User: The target is a bacterial DUF433 domain-containing protein: MITLEHSPVHSDPERLGGTLVFRGSRVPAQTLLDYLQDGYDLDGFLKEFPSVARSDAEEFLRLARSSDRG
The starting nanobody is: QWQLVESGGGLVQAGGSLRLSCTASGFPSMILKMGWYRQTAGNEREWVAAINILGTIEYADSVKGRFTISRDNAKNTVYLQMNSLKPEDTAVYYCAARVLTRSNPGTTEVYWGQGTPVTVSS

Predicted structure:
Amino acid sequence: MITLEHSPVHSDPERLGGTLVFRGSRVPAQTLLDYLQDGYDLDGFLKEFPSVARSDAEEFLRLARSSDRG
Amino acid sequence: QWQLVESGGGLVQAGGSLRLSCTASGFPSMILKMGWYRQTAGNEREWVAAINILGTIEYADSVKGRFTISRDNAKNTVYLQMNSLKPEDTAVYYCAARVLTRSNPGTTEVYWGQGTPVTVSS
Repeated sequence: MITLEHSPVHSDPERLGGTLVFRGSRVPAQTLLDYLQDGYDLDGFLKEFPSVARSDAEEFLRLARSSDRG
Repeated sequence: QWQLVESGGGLVQAGGSLRLSCTASGFPSMILKMGWYRQTAGNEREWVAAINILGTIEYADSVKGRFTISRDNAKNTVYLQMNSLKPEDTAVYYCAARVLTRSNPGTTEVYWGQGTPVTVSS
């Protein structure tokens, strides 16, 4: 099991086969990425997935967009 | 057990092309960014290019317009197409993956491949 303490996401092998989900939800982090690729903005995603806290989605995107090289 | 496996290096004449590949497997967490560094003897590793999980691409100024990074999600593989190669591109090229960690607060770690050598002759 991969657990991200104080992270916007966590992994639980007993839930969704170890898929990283937003904390307090069963919504995969990949679902947010898929929505953005399909042209939705963050508001559109959060409307569809109200169990996901905005702050968690924003923090995940901050980590994904980090300019840290390499 | 995680792996980053590079391939595609070799010897090529100036003006030529090579395509590097890096396949990631076995990582315990989400890979947020993959990219390439290069290193010559006696020097620090130099960043070359990266592509993040959102598809955002960045290049070092020295390679813009000549190198193209791309990703095949189905194969969990990133590629570096290197065109118009110059002798100064000669280096060992390292794949790098930035992966989420279990630290407090949530952070990332960088994992390195073993390197694939590229030689560009005059």
Where do they meet?

Advisor: The nanobody covers the target helix around Phe60 and Ala64, nearby Leu33, and the tail from Ser66 onward. Numbering is sequential along each chain. All structures and binding effects here are computed, not measured.

User: What happens on changing binder asparagine 52 and leucine 100 to tyrosine?

Advisor: Asn52 in CDR2 hydrogen-bonds to the target's Ala64 backbone; Leu100 in CDR3 grazes target Val9, Leu20 and Leu63. Predicted affinity decreases. No reliable pose emerges, though the rings may be too bulky.

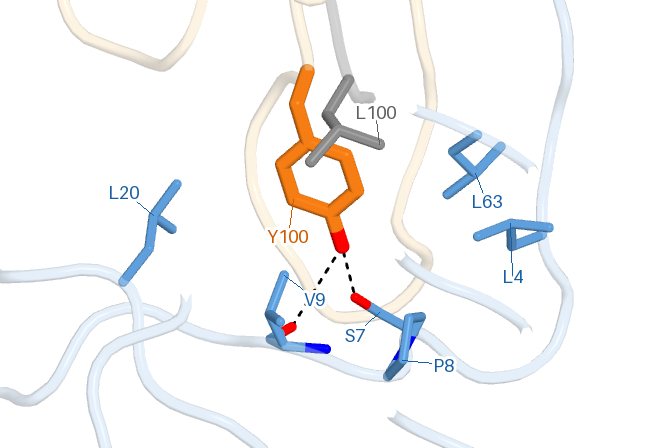
Leucine 100 to tyrosine near target Val9 and Leu63, with the old side chain gray, the new orange and target residues blue. Each close-up shows one of several predicted models, with close polar atoms joined by dashes; some don't hold up in repeat predictions, and the text doesn't count them.

User: And isoleucine 53 to leucine with arginine 102 to histidine?

Advisor: Ile53 in CDR2 rests against target Leu33; Arg102 in CDR3 has no lasting partner. The calculation disfavors this variant, and its uncertain placement leaves the cause open.

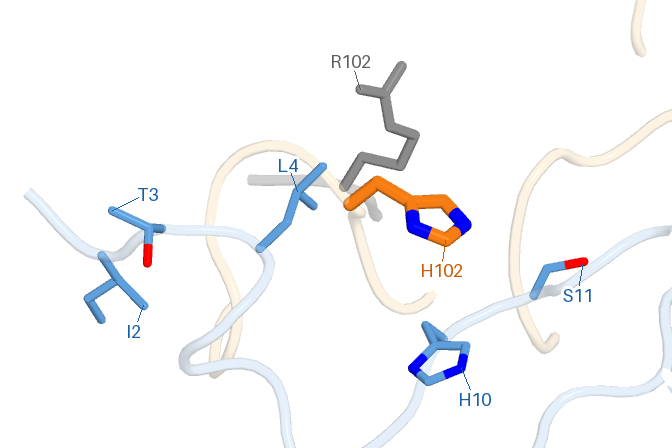
Arginine 102 to histidine near target His10 and Ser11.

User: Leucine 100 and asparagine 104, both to aspartate?

Advisor: Leu100 borders the target's hydrophobic Val9 patch, and Asn104 in CDR3 brushes target Glu5. Predicted affinity drops sharply. The pose is unresolved, but negative charge plausibly suits neither greasy nor acidic neighbors.

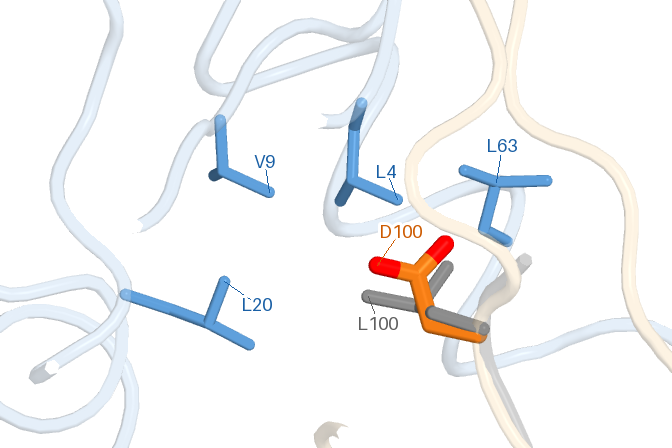
Leucine 100 to aspartate, overlaid on the earlier pose, near target Val9 and Leu20.

User: Leucine 54 to isoleucine, arginine 102 to glycine and glycine 106 to glutamine?

Advisor: Leu54 in CDR2 nestles among target Leu33, Leu61, Ala64 and Arg65. In CDR3, Arg102 is free and Gly106 skims target Ser7 and Leu63. The variant is predicted to bind more weakly, with no dependable structure to show why.

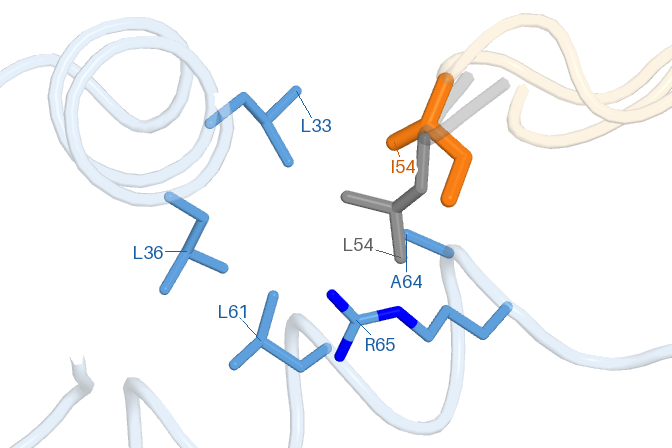
Leucine 54 to isoleucine near target Leu33 and Leu61.

User: Proline 28 to threonine with asparagine 104 to proline?

Advisor: Pro28 in CDR1 makes no stable contact; Asn104 just reaches target Glu5. Predicted affinity is essentially unchanged, so the start remains the running best. Neither replacement engages the target, and new salt bridges from binder Lys33 and Arg98 to target Asp68 bring no evident net benefit.

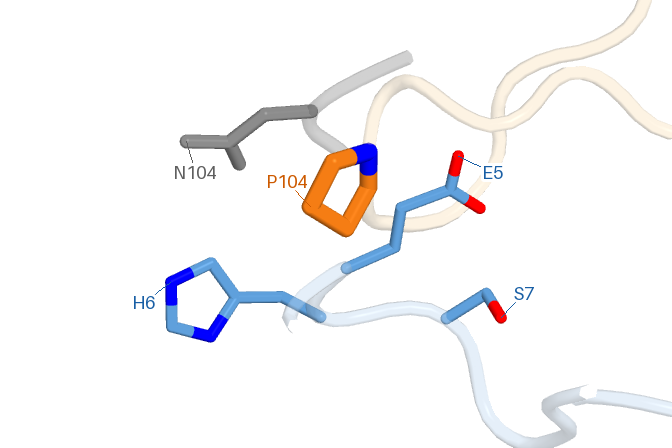
Asparagine 104 to proline near target Glu5 and His6.

User: Asparagines 52 and 104, both to tyrosine?

Advisor: Asn52 bonds to target Ala64, and Asn104 lies by target Glu5. This pair is predicted to impair binding. Crowding at position 52 is possible, but the pose is uncertain.

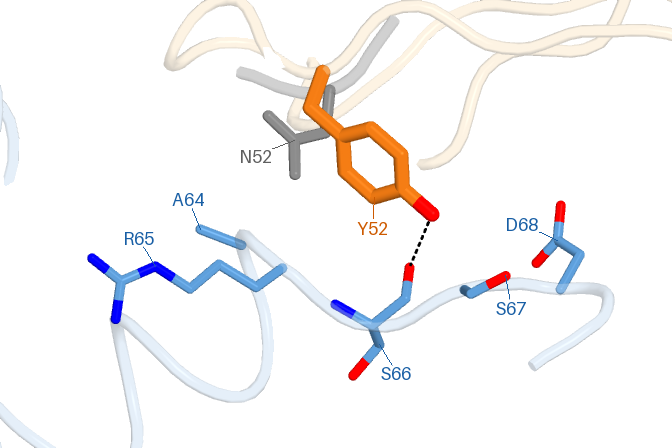
Asparagine 52 to tyrosine near target Ala64 and Arg65.

User: Lysine 33 to histidine with asparagine 52 to tryptophan?

Advisor: Lys33 in CDR1 hydrogen-bonds to the target backbone at Ser66 and Asp68, as Asn52 does at target Ala64. Predicted affinity falls. No clear pose results; rings may be unable to reproduce those bonds.

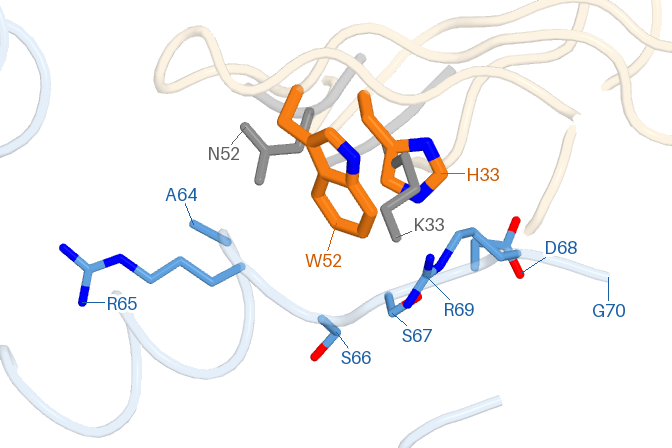
Lysine 33 to histidine and asparagine 52 to tryptophan near target Ala64 and Asp68.

User: Methionine 30 to isoleucine with lysine 33 to tyrosine?

Advisor: Met30 in CDR1 leans on target Phe60, while Lys33 holds the target's tail. The calculation disfavors the pair without settling on a pose. Losing positive charge near target Asp68 may contribute.

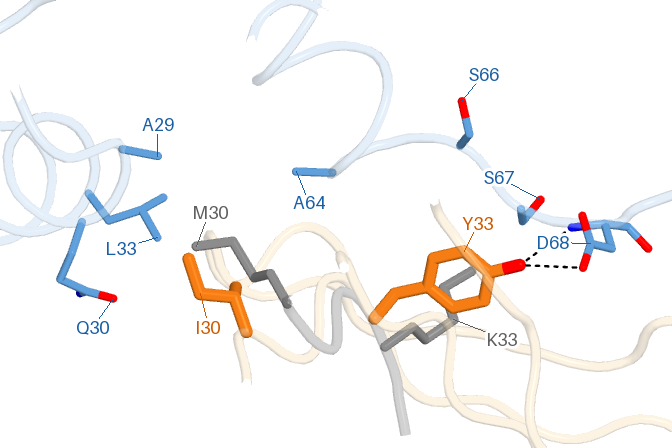
Methionine 30 to isoleucine and lysine 33 to tyrosine near target Leu33 and Asp68.

User: Asparagine 104 to glycine with valine 110 to isoleucine?

Advisor: Asn104 brushes target Glu5; Val110 in CDR3 meets target Gly70. This variant is predicted to bind more tightly and becomes the running best. Gly104 grazes target Ser7, and Ile110 has no steady partner. Binder Leu32 now reaches target Phe60, and binder Lys33 forms a salt bridge with target Asp68. Glycine may let the loop settle, though neither change is isolated.

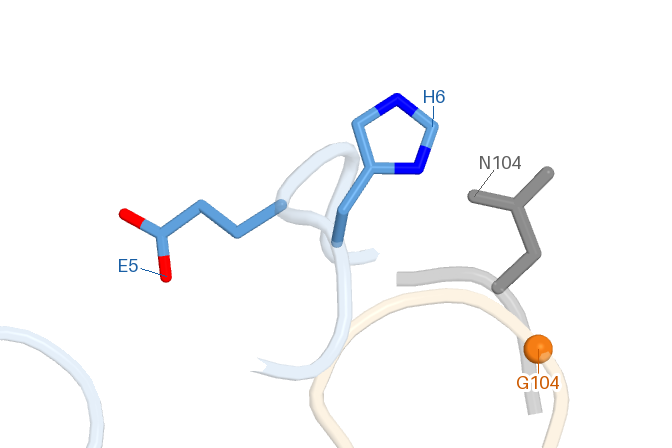
Asparagine 104 to glycine near target Glu5 and His6.

User: From there, arginine 102 to proline, proline 105 to valine and threonine 108 to leucine?

Advisor: In this CDR3, Arg102 contacts target Ser11 and Leu20, Pro105 skims target Leu4, His6 and Ser7, and Thr108 meets target Leu63. Predicted affinity increases, and all three carry forward. Pro102 lies against target His10 and Leu20, Val105 against target Glu5 and His6, and Leu108 against target Leu63. The binder backbone hydrogen-bonds to target Ser7 through Thr101 and Pro102, and to target Arg62 through Gly106, suggesting a better-fitting loop.

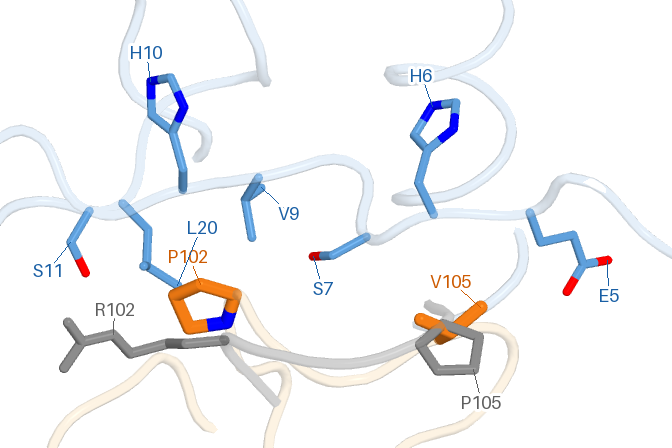
Arginine 102 to proline and proline 105 to valine near target His6, Ser7 and His10.

User: Lysine 33 to glutamine with asparagine 52 to serine?

Advisor: Lys33 bonds to target Ser66 and Asp68, and Asn52 to target Ala64. The calculation strongly disfavors this variant. Both replacements keep their bonds to the target backbone, but position 33 loses its salt bridge. Binder Glu58, Tyr59 and Asp61 also lose bonds to the tail, which the positive charge may help anchor.

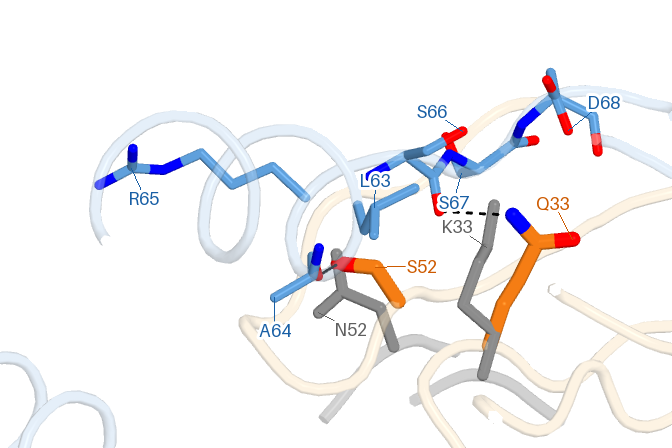
Lysine 33 to glutamine and asparagine 52 to serine near target Ala64 and Asp68.

User: Proline 102 to asparagine with leucine 108 to proline?

Advisor: Pro102 engages target Ser7, His10 and Leu20; Leu108 covers target Leu63. Binding is predicted to weaken. Pro108 retains that contact, but Asn102 disengages, which may explain the loss.

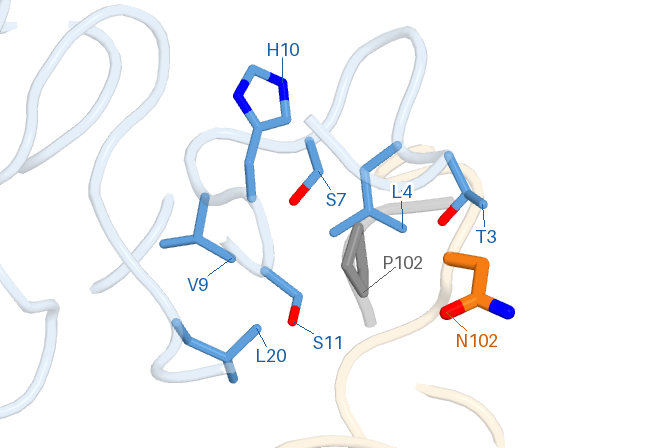
Proline 102 to asparagine near target Ser7 and His10.

User: Lysine 33 to arginine, proline 102 to valine and glycine 106 to proline?

Advisor: Lys33 pairs with target Asp68; the Pro102 and Gly106 backbones bond to target Ser7 and Arg62, respectively. Together the changes are predicted to impair binding. Arg33 keeps the salt bridge, but both CDR3 bonds vanish, and a new one from Pro106 to target Leu4 apparently cannot compensate.

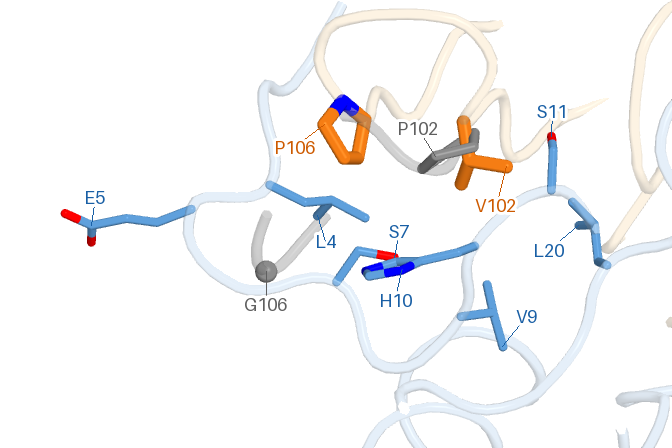
Proline 102 to valine and glycine 106 to proline near target Leu4 and His10.

User: Tyrosine 59 and leucine 100 to phenylalanine, with leucine 108 to histidine?

Advisor: Tyr59 in CDR2 bonds through its backbone to target Arg69. Leu100 now sits against target Pro8, Val9 and Phe60, and Leu108 against target Leu63. Predicted affinity decreases greatly. Without a trustworthy pose, disrupted hydrophobic packing is only a guess.

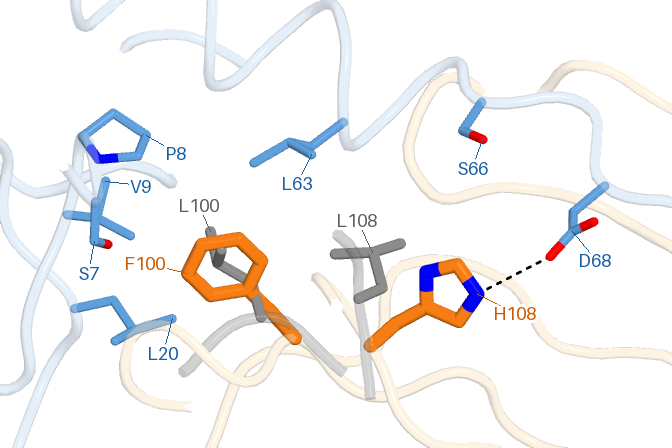
Leucine 100 to phenylalanine and leucine 108 to histidine near target Val9 and Leu63.

User: Arginine 98 to glycine, threonine 101 to asparagine and leucine 108 to phenylalanine?

Advisor: These CDR3 residues contact target Asp68, Ser7 and Leu63, respectively. The variant is predicted to bind far more weakly. Phe108 keeps its partner and adds a backbone bond to target Ile2, but Gly98 and Asn101 lose contact. The missing salt bridge and hydrogen bond probably matter.

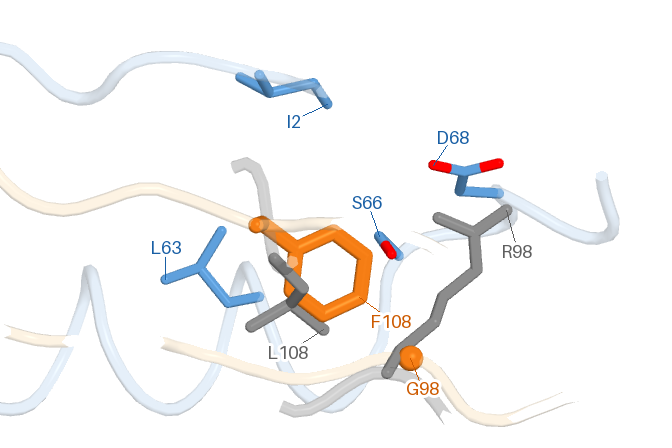
Arginine 98 to glycine and leucine 108 to phenylalanine near target Leu63 and Asp68.

User: What about just proline 102 to valine and glycine 106 to proline?

Advisor: The original backbones bond to target Ser7 and Arg62. The calculation disfavors this pair even with Lys33 intact. Val102 still meets target His10 and Leu20, and Pro106 bonds to target Leu4, but both original bonds disappear, along with binder Thr101's. The loop seems to shift unfavorably.

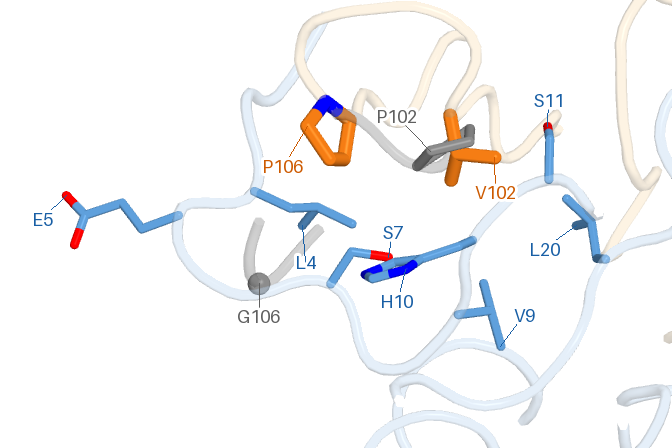
Proline 102 to valine and glycine 106 to proline near target Leu4, Ser7 and Leu20.

User: Lysine 33 to arginine with isoleucine 110 to valine?

Advisor: Lys33 holds target Ser66 and Asp68; Ile110 has no regular partner. The changes are predicted to improve binding, giving a new running best. Arg33 keeps lysine's bonds, adds another to target Ser66 and lies along target Ser67 and Asp68. Val110 stays unengaged, so arginine's broader hydrogen-bonding group is the likelier cause, though it is not tested alone.

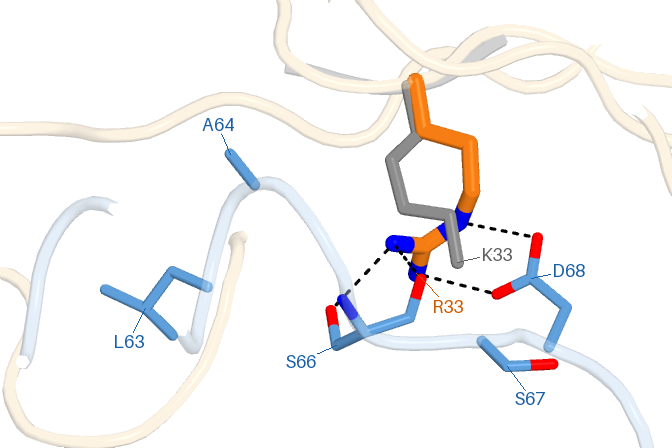
Lysine 33 to arginine near target Ser66 and Asp68.

User: Proline 28 and tyrosine 59, both to leucine?

Advisor: Pro28 now grazes target Gly17, and Tyr59's backbone bonds to target Arg69. Predicted affinity falls steeply. Leu28 keeps its light contact, but Leu59 loses the bond, and binder Arg33 and Thr101 each lose one too. Either original residue might be supporting the loops' shape.

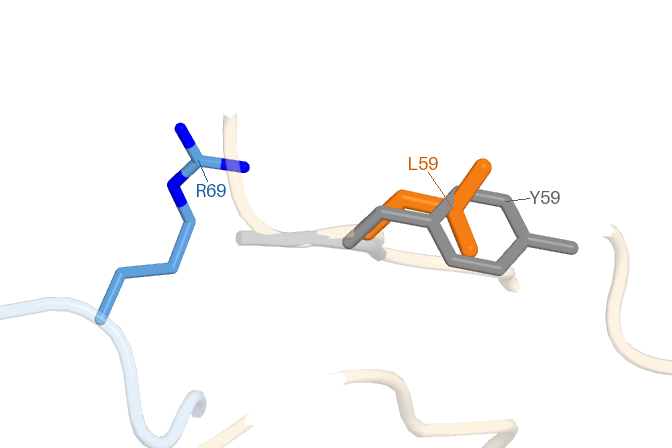
Tyrosine 59 to leucine near target Arg69.

User: Which design comes out best overall?

Advisor: The one carrying Arg33, Pro102, Gly104, Val105 and Leu108, predicted to bind far more tightly than the start: QWQLVESGGGLVQAGGSLRLSCTASGFPSMILRMGWYRQTAGNEREWVAAINILGTIEYADSVKGRFTISRDNAKNTVYLQMNSLKPEDTAVYYCAARVLTPSGVGTLEVYWGQGTPVTVSS

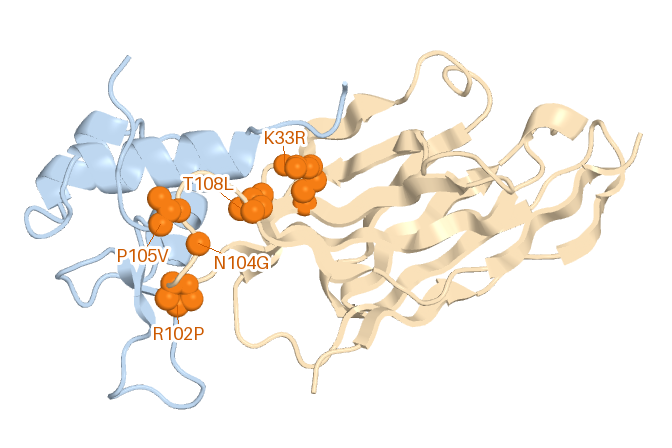
The final complex, target pale blue and binder pale orange, with side chains that differ from the start as orange spheres.

User: What does this target want from a binder?

Advisor: At the target's tail, the predictions favor positive charge around Asp68, supplied by binder Arg33 and Arg98, with binder Tyr59 and Asp61 holding target Arg69. Along the helices, they favor hydrophobic binder residues at 30, 32, 53, 54, 100 and 108, plus compact, polar Asn52. In CDR3, they favor Pro102, Gly104, Val105 and Gly106, in a loop whose backbone reaches target Ser7 and Arg62.

They disfavor variants that remove the binder's charge at 33 or 98, put aromatic rings at 52 or 100, bring aspartates to 100 and 104, or replace Tyr59, Pro102 or Gly106. Because the changes come in groups, each single-position preference remains an inference.